The target was an antibiotic biosynthesis monooxygenase from Thermoleophilia.

Target sequence: MIIVIARFRPHPDRREELVALLAEVQEASRRDDGCLDYGYFSEVVDPTSFIAVEEWRDREALDGHLRQDHVARLVAALPQLGDGRPEIQVHEIASSGPMQVPT

Starting minibinder: MKKKRKMKKPKISKSLAGDVMKFLMENLWDELYDGEFSEEEKKEIKETMKELIKKSTKENREKLLKILEEAESDAQQEIGAIYVEALKEVEQ

This is the structural model for those sequences.
């Protein structure tokens, strides 16, 4: 299982345009093969701080997602719609499950 | 002086735009934001694009053209110019 965390900011004058594009990419990405979860969020305290949280079945699923038209649209637009370079981290998950609550 | 690096060749999929942008993300992520491609990098981008274009549909060539025509950053506009050249060379 793969978790992707991306951190980025909208250009101050382009927030509305970026949010509209992110909404489209989120909807399309949730339908990509092997997508277990996908969302864009803004930080409660600093709403100019955006985070993407993505969960993929495996590396092959993530690789297939990265080749989709909707991802290409985002990558092409992000240099003018965003403020600076996104920080993207890919995590290979050794184990995953619900939080265990001792009794 | 910029250090030369090997670029990972792209896999071919159903999306020319996806294949091209994934290649750029994997090999030239920083340059996509800085807008400074070396002449060697421009040549490698164009040759990679030509390989991908040759195996793509006309529909997919048009989709990528539309995406790059909307580019406003210096880096993305340069990518668009390289793509137009590559497209002409393959289709002539």
């Amino acid at each position: 299982m793969i978790i992707v965390i991306a951190r980025f900011r909208p250009h101050p004058d382009r927030r509305e345009e970026l949010v509209a594009l992110l909404a489209e990419v989120q909807e399309a990405s949730r339908r990509d093969d092997g997508c277990l979860d996908y969302g864009y969020f803004s930080e409660v305290v600093d709403p100019t701080s955006f985070i993407a949280v993505e969960e993929w079945r495996d590396r092959e699923a993530l690789d297939g997602h990265l080749r989709q038209d909707h991802v290409a649209r985002l990558v092409a637009a992000l240099p003018q719609l965003g403020d600076g370079r996104p920080e993207i981290q890919v995590h290979e998950i050794a184990s995953s499950g619900p939080m265990q609550v001792p009794t | 002086m910029k250090k030369k690096r090997k670029m990972k060749k792209p896999k071919i999929s159903k999306s020319l735009a996806g294949d091209v942008m994934k290649f750029l993300m994997e090999n030239l992520w920083d340059e996509l934001y800085d807008g400074e491609f070396s002449e060697e990098e421009k040549k490698e981008i164009k040759e990679t694009m030509k390989e991908l274009i040759k195996k793509s549909t006309k529909e997919n060539r048009e989709k990528l053209l539309k995406i790059l025509e909307e580019a406003e950053s210096d880096a993305q506009q340069e990518i668009g110019a390289i793509y137009v050249e590559a497209l002409k060379e393959v289709e002539q």

All structures and binding changes here were computed by a model, and none was measured.

## Variant 1: A71Q and E72D

Two swaps in a binder loop, A71Q and E72D, left computed binding about where it was. A71 had only grazed target Q80, whereas glutamine hydrogen-bonded to it and rested against target A76. D72 kept the salt bridge to target R14 but let go of Q80. Elsewhere, binder S73 gained a hydrogen bond to target Q80 and binder K22 lost its salt bridge to target D63, so gains and losses may have cancelled. The starting design remained the reference.

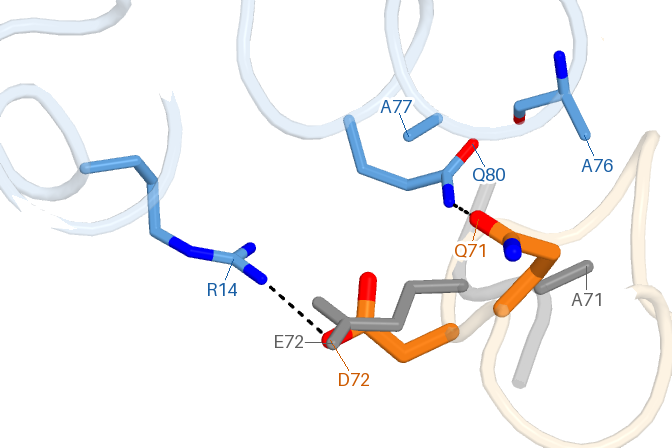
A71Q and E72D beside target R14, A76, A77 and Q80, with old side chains gray, new ones orange and target residues blue. Each close-up shows one of several predicted models, with close polar atoms joined by dashes; the text goes by what most predictions agree on, which may be fewer bonds.

## Variant 2: K22Y and D74P

With K22Y in helix 1 and D74P in helix 4, the binder was predicted to bind more tightly. K22 had formed a salt bridge with target D63 but held its positive charge close to target R67. Tyrosine gave up the bridge and lay against target L66 and R67 without that repulsion. This was a plausible source of the gain, although the proline, which had no steady target contact, may have helped through the fold. Both swaps entered the reference.

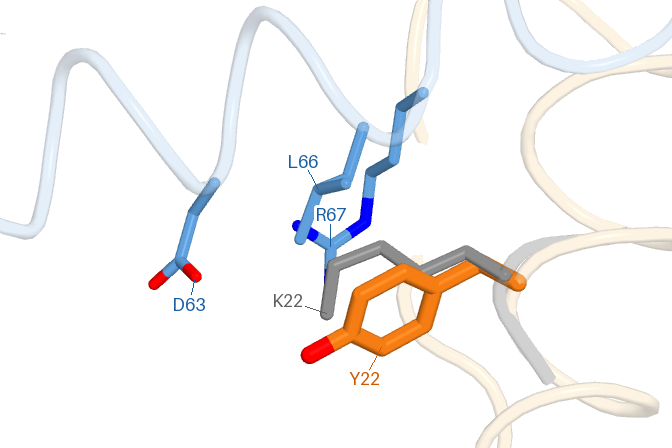
K22Y with target D63, L66 and R67.

## Variant 3: Q76H

Q76H, in helix 4, ranked level with the reference. Histidine kept glutamine's contact with target A76 and reached target P79, while binder M21 lost touch with A76. The trade brought no evident benefit, and glutamine stayed.

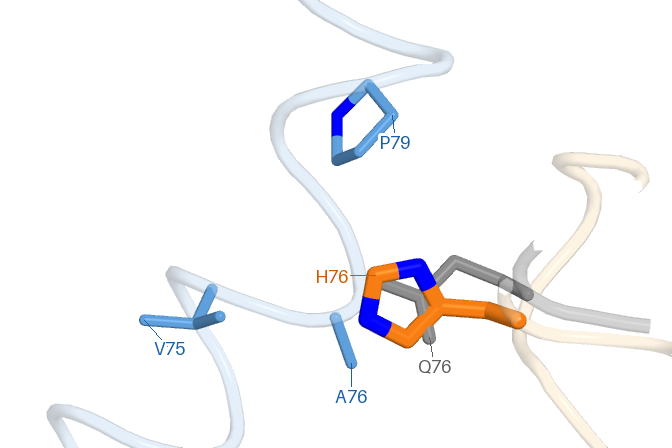
Q76H near target V75, A76 and P79.

## Variant 4: A17I

Computed binding fell sharply with A17I in helix 1. Like alanine, isoleucine only brushed target D69 and A72, but its surroundings changed. Binder S15 lost its hydrogen bond to target D69, and binder S13 came away from target R67. New links from binder D19 to target R67 and from binder Y22 to target D63 did not compensate. The larger, branched side chain probably shifted how this end of the helix sat. The swap was dropped.

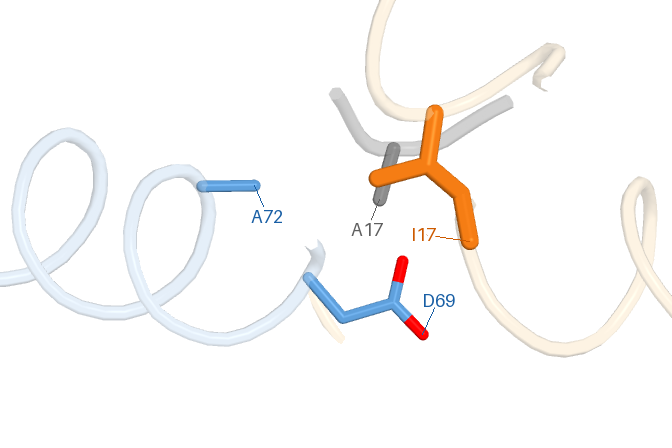
A17I with target D69 and A72.

## Variant 5: K11A

The loop swap K11A came out neither ahead nor behind in the prediction. Alanine removed a positive charge near target R67, along with most of lysine's contact with that residue. The two effects may have offset each other, and the reference kept K11.

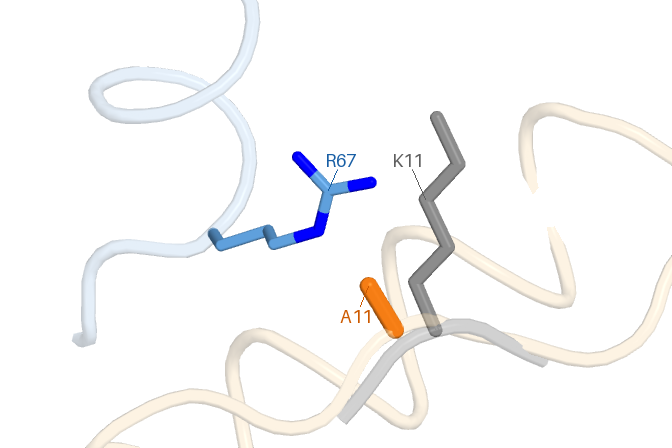
K11A next to target R67.

## Variant 6: Y22N and I67M

The variant carrying Y22N in helix 1 and I67M in helix 3 ranked lower. Asparagine hydrogen-bonded to target R67 but lost the ring's contact with target L66. Methionine touched target R73, as isoleucine had, and spread onto target A72 and A76. Losing nonpolar cover over L66 was a reasonable explanation, though the methionine could not be ruled out. Neither swap was kept.

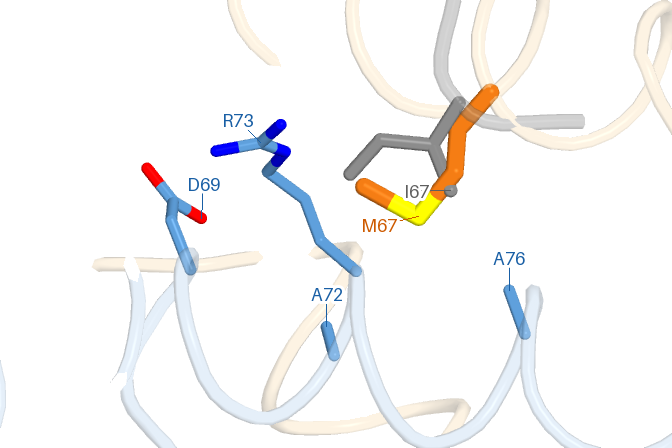
I67M among target D69, A72, R73 and A76.

## Variant 7: M21S

M21S, in helix 1, came out ahead in the prediction. Methionine had lain across target A72, V75 and A76, while serine touched only A72. With that bulk gone, binder Y22 hydrogen-bonded to target D63 and binder M25 reached target L66, although binder S13 slipped off target R67. The smaller residue seemed to let its neighbours along the helix settle more closely. This variant became the reference.

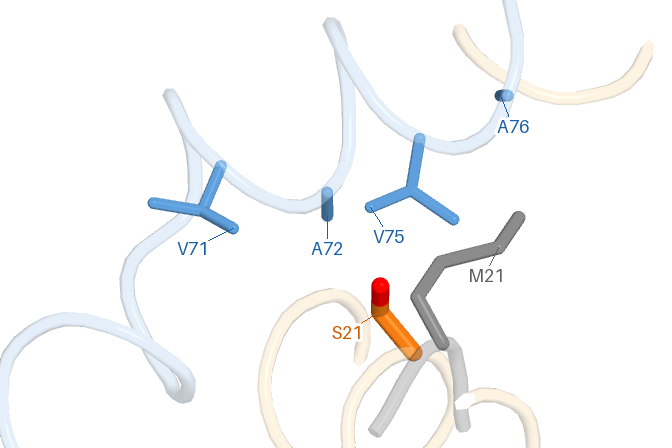
M21S facing target V71, A72, V75 and A76.

## Variant 8: K63L

K63L in helix 3 made little difference to computed binding. Leucine still touched target D69 but could not form lysine's salt bridge with it, which suggested that the charge pair added little. The reference was unchanged.

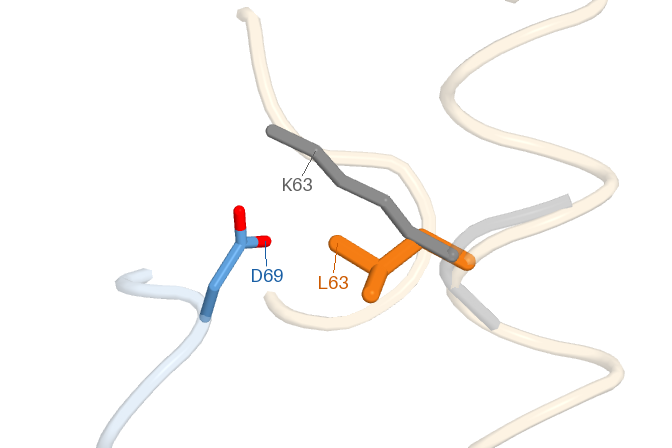
K63L beside target D69.

## Variant 9: M25I and Y33S

Together, the helix 1 swaps M25I and Y33S gave a design predicted to bind more weakly. Isoleucine held on to target V75 but no longer reached target L66. Y33 had covered target P79, G84, R85 and P86, of which serine kept only R85. Binder Q76 also lost its hydrogen bond to the backbone of target V75. Both swaps thinned the packing, so either could have caused the decline, and both were discarded.

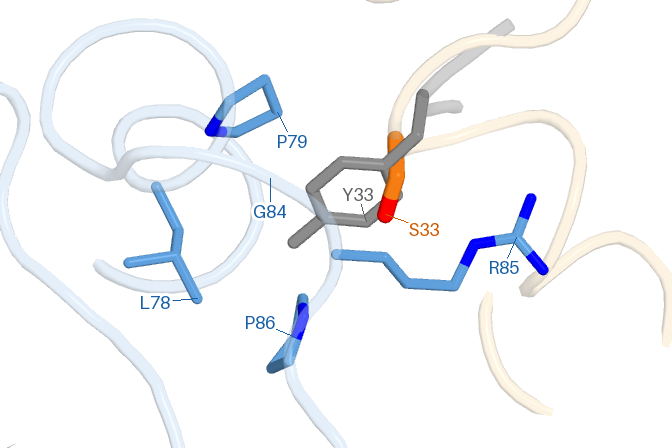
Y33S with target L78, P79, G84, R85 and P86.

## Variant 10: E40N

After E40N in helix 2, the ranking hardly moved. Neither side chain made lasting contact with the target, so the charge presumably mattered little to the interface. The swap was not carried forward.

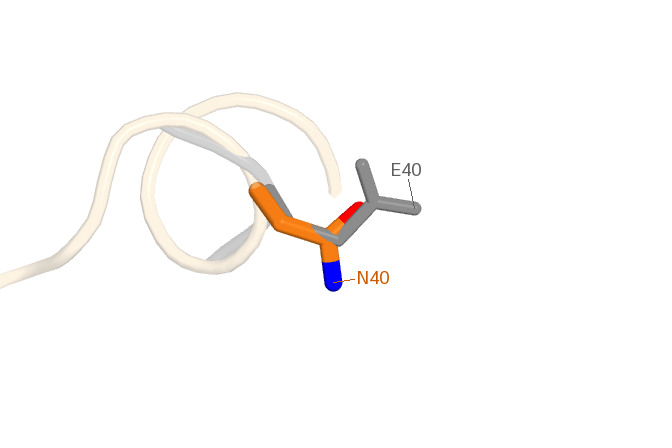
E40N, with no target residue close enough to draw.

## Variant 11: L32K

With L32K in helix 1, computed binding went down. Leucine had lightly touched target V75 and P79, and lysine skimmed only V75. Binder Y33 lost contact with target G84, and binder Q76 lost its hydrogen bond to the V75 backbone. A charge at this nonpolar edge may have unsettled neighbours that leucine supported. The reference kept L32.

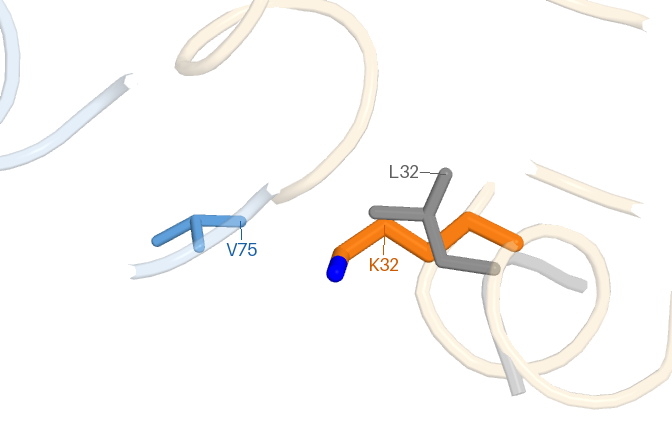
L32K near target V75.

## Variant 12: A17V and E70Y

A17V in helix 1, paired with E70Y in helix 3, ranked far lower. Valine pressed against target D69, and binder S15 lost its hydrogen bond there. Where glutamate had only grazed target Q80, tyrosine made a backbone hydrogen bond with it and also hydrogen-bonded to target R73. The loss at S15 and a new salt bridge from binder D19 to target R67 both echoed A17I. That pointed to crowding at position 17, though E70Y was never tested alone. Both swaps were set aside.

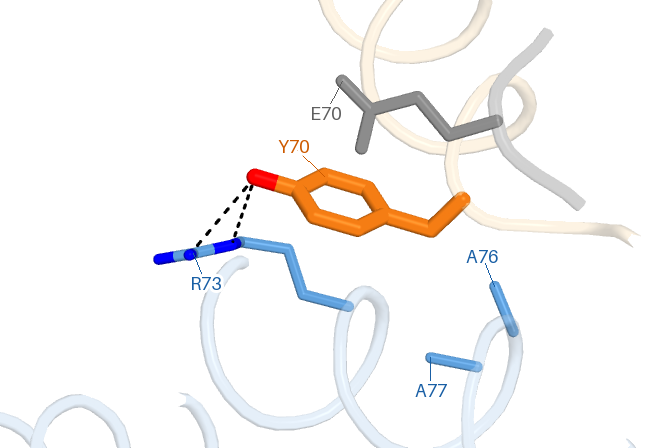
E70Y with target R73, A76 and A77.

## Variant 13: W29F

The helix 1 variant W29F was predicted to bind about as tightly as the reference. Phenylalanine met target R85, P86 and I88 just as tryptophan had, so a single ring appeared sufficient for this patch. Tryptophan was retained.

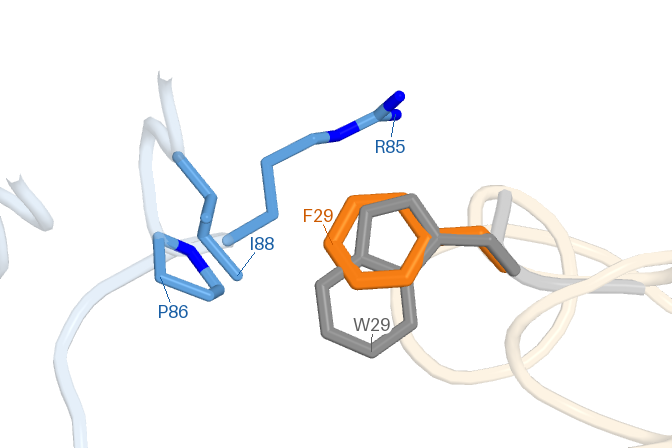
W29F against target R85, P86 and I88.

## Variant 14: S21M and Y22Q

Combining S21M and Y22Q in helix 1 put the design far behind in the prediction. Methionine regained target V75 and A76, but binder M25 lost target L66. Glutamine kept tyrosine's contact with target R67 while losing both L66 and the hydrogen bond to target D63. Undoing M21S probably explained part of the drop, and its size suggested that removing the ring cost something too. The reference kept S21 and Y22.

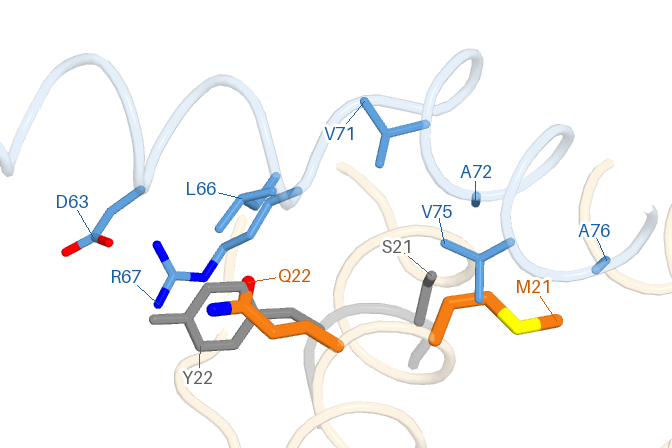
S21M and Y22Q with target D63, L66, R67, V71, A72, V75 and A76.

## Variant 15: K11A and W29M

Computed binding held roughly steady when the loop swap K11A was joined by W29M in helix 1. Alanine again gave up most contact with target R67. Methionine stayed on target R85 and P86 but missed target I88, and binder D34 lost its salt bridge to R85. Position 29 thus seemed to tolerate a nonpolar side chain without a ring. Neither swap was adopted.

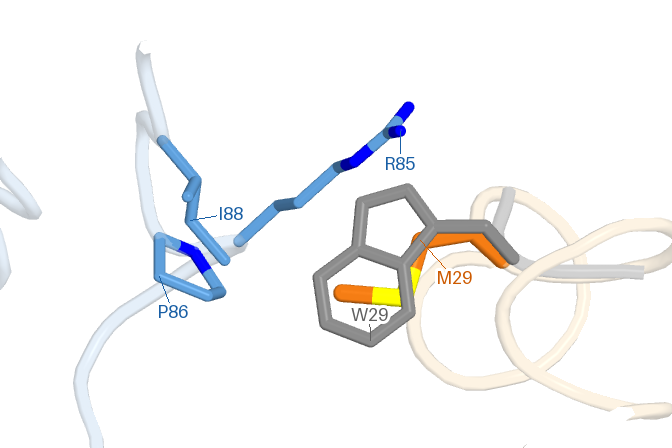
W29M near target R85, P86 and I88.

## Variant 16: S13N and D30G

S13N in the loop and D30G in helix 1 together ranked about even with the reference. Asparagine made fuller contact with target R67 than serine had, while glycine forfeited the salt bridge to target R85. Binder Q76 also lost its hydrogen bond to target V75. Either those links were minor or the new contact made up for them. The reference stood.

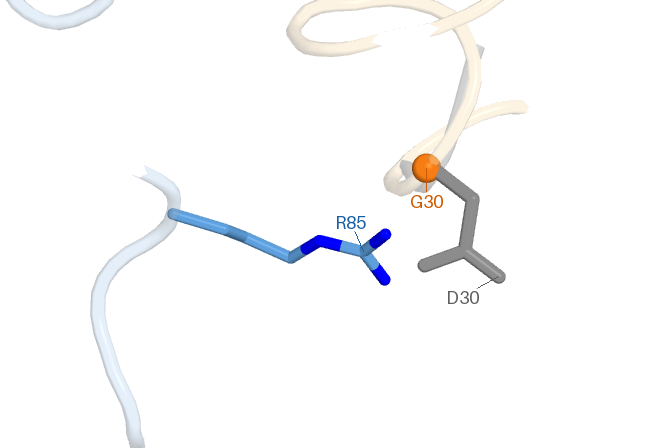
D30G beside target R85.

## The final design

The best design was variant 7, which carried M21S, K22Y and D74P. It ranked far higher than the start, and its interface was predicted with confidence.

Final sequence: MKKKRKMKKPKISKSLAGDVSYFLMENLWDELYDGEFSEEEKKEIKETMKELIKKSTKENREKLLKILEEAESPAQQEIGAIYVEALKEVEQ

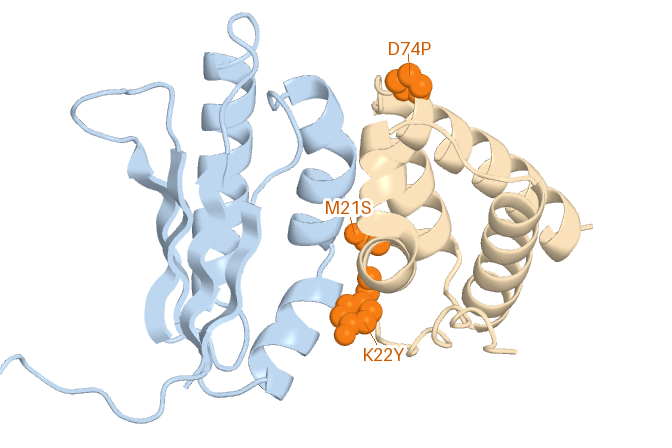
The final complex, with the target pale blue, the binder pale orange and side chains that differ from the start as orange spheres.

## What the predictions favored

Binder helix 1 carried most of the interface. The predictions favored small residues where it approached target D69 and A72: alanine at 17 and serine at 21. Next to these, the best design used tyrosine at 22 against target D63, L66 and R67, and methionine at 25 across target L66 and V75. Farther along, tryptophan, phenylalanine or methionine served at 29 against target R85 and P86, leucine was preferred to lysine at 32, and tyrosine at 33 covered target P79 and G84 to P86. The evidence for positions 22, 25 and 33 came only from paired swaps.

Salt bridges from binder D30, D34 and K63 each disappeared in variants that ranked about the same, and extra contacts alone did not ensure a gain. The predictions argued against branched side chains at binder position 17, methionine's bulk at 21, a positive charge at 32 and, less certainly, smaller polar replacements for the rings at 22 and 33.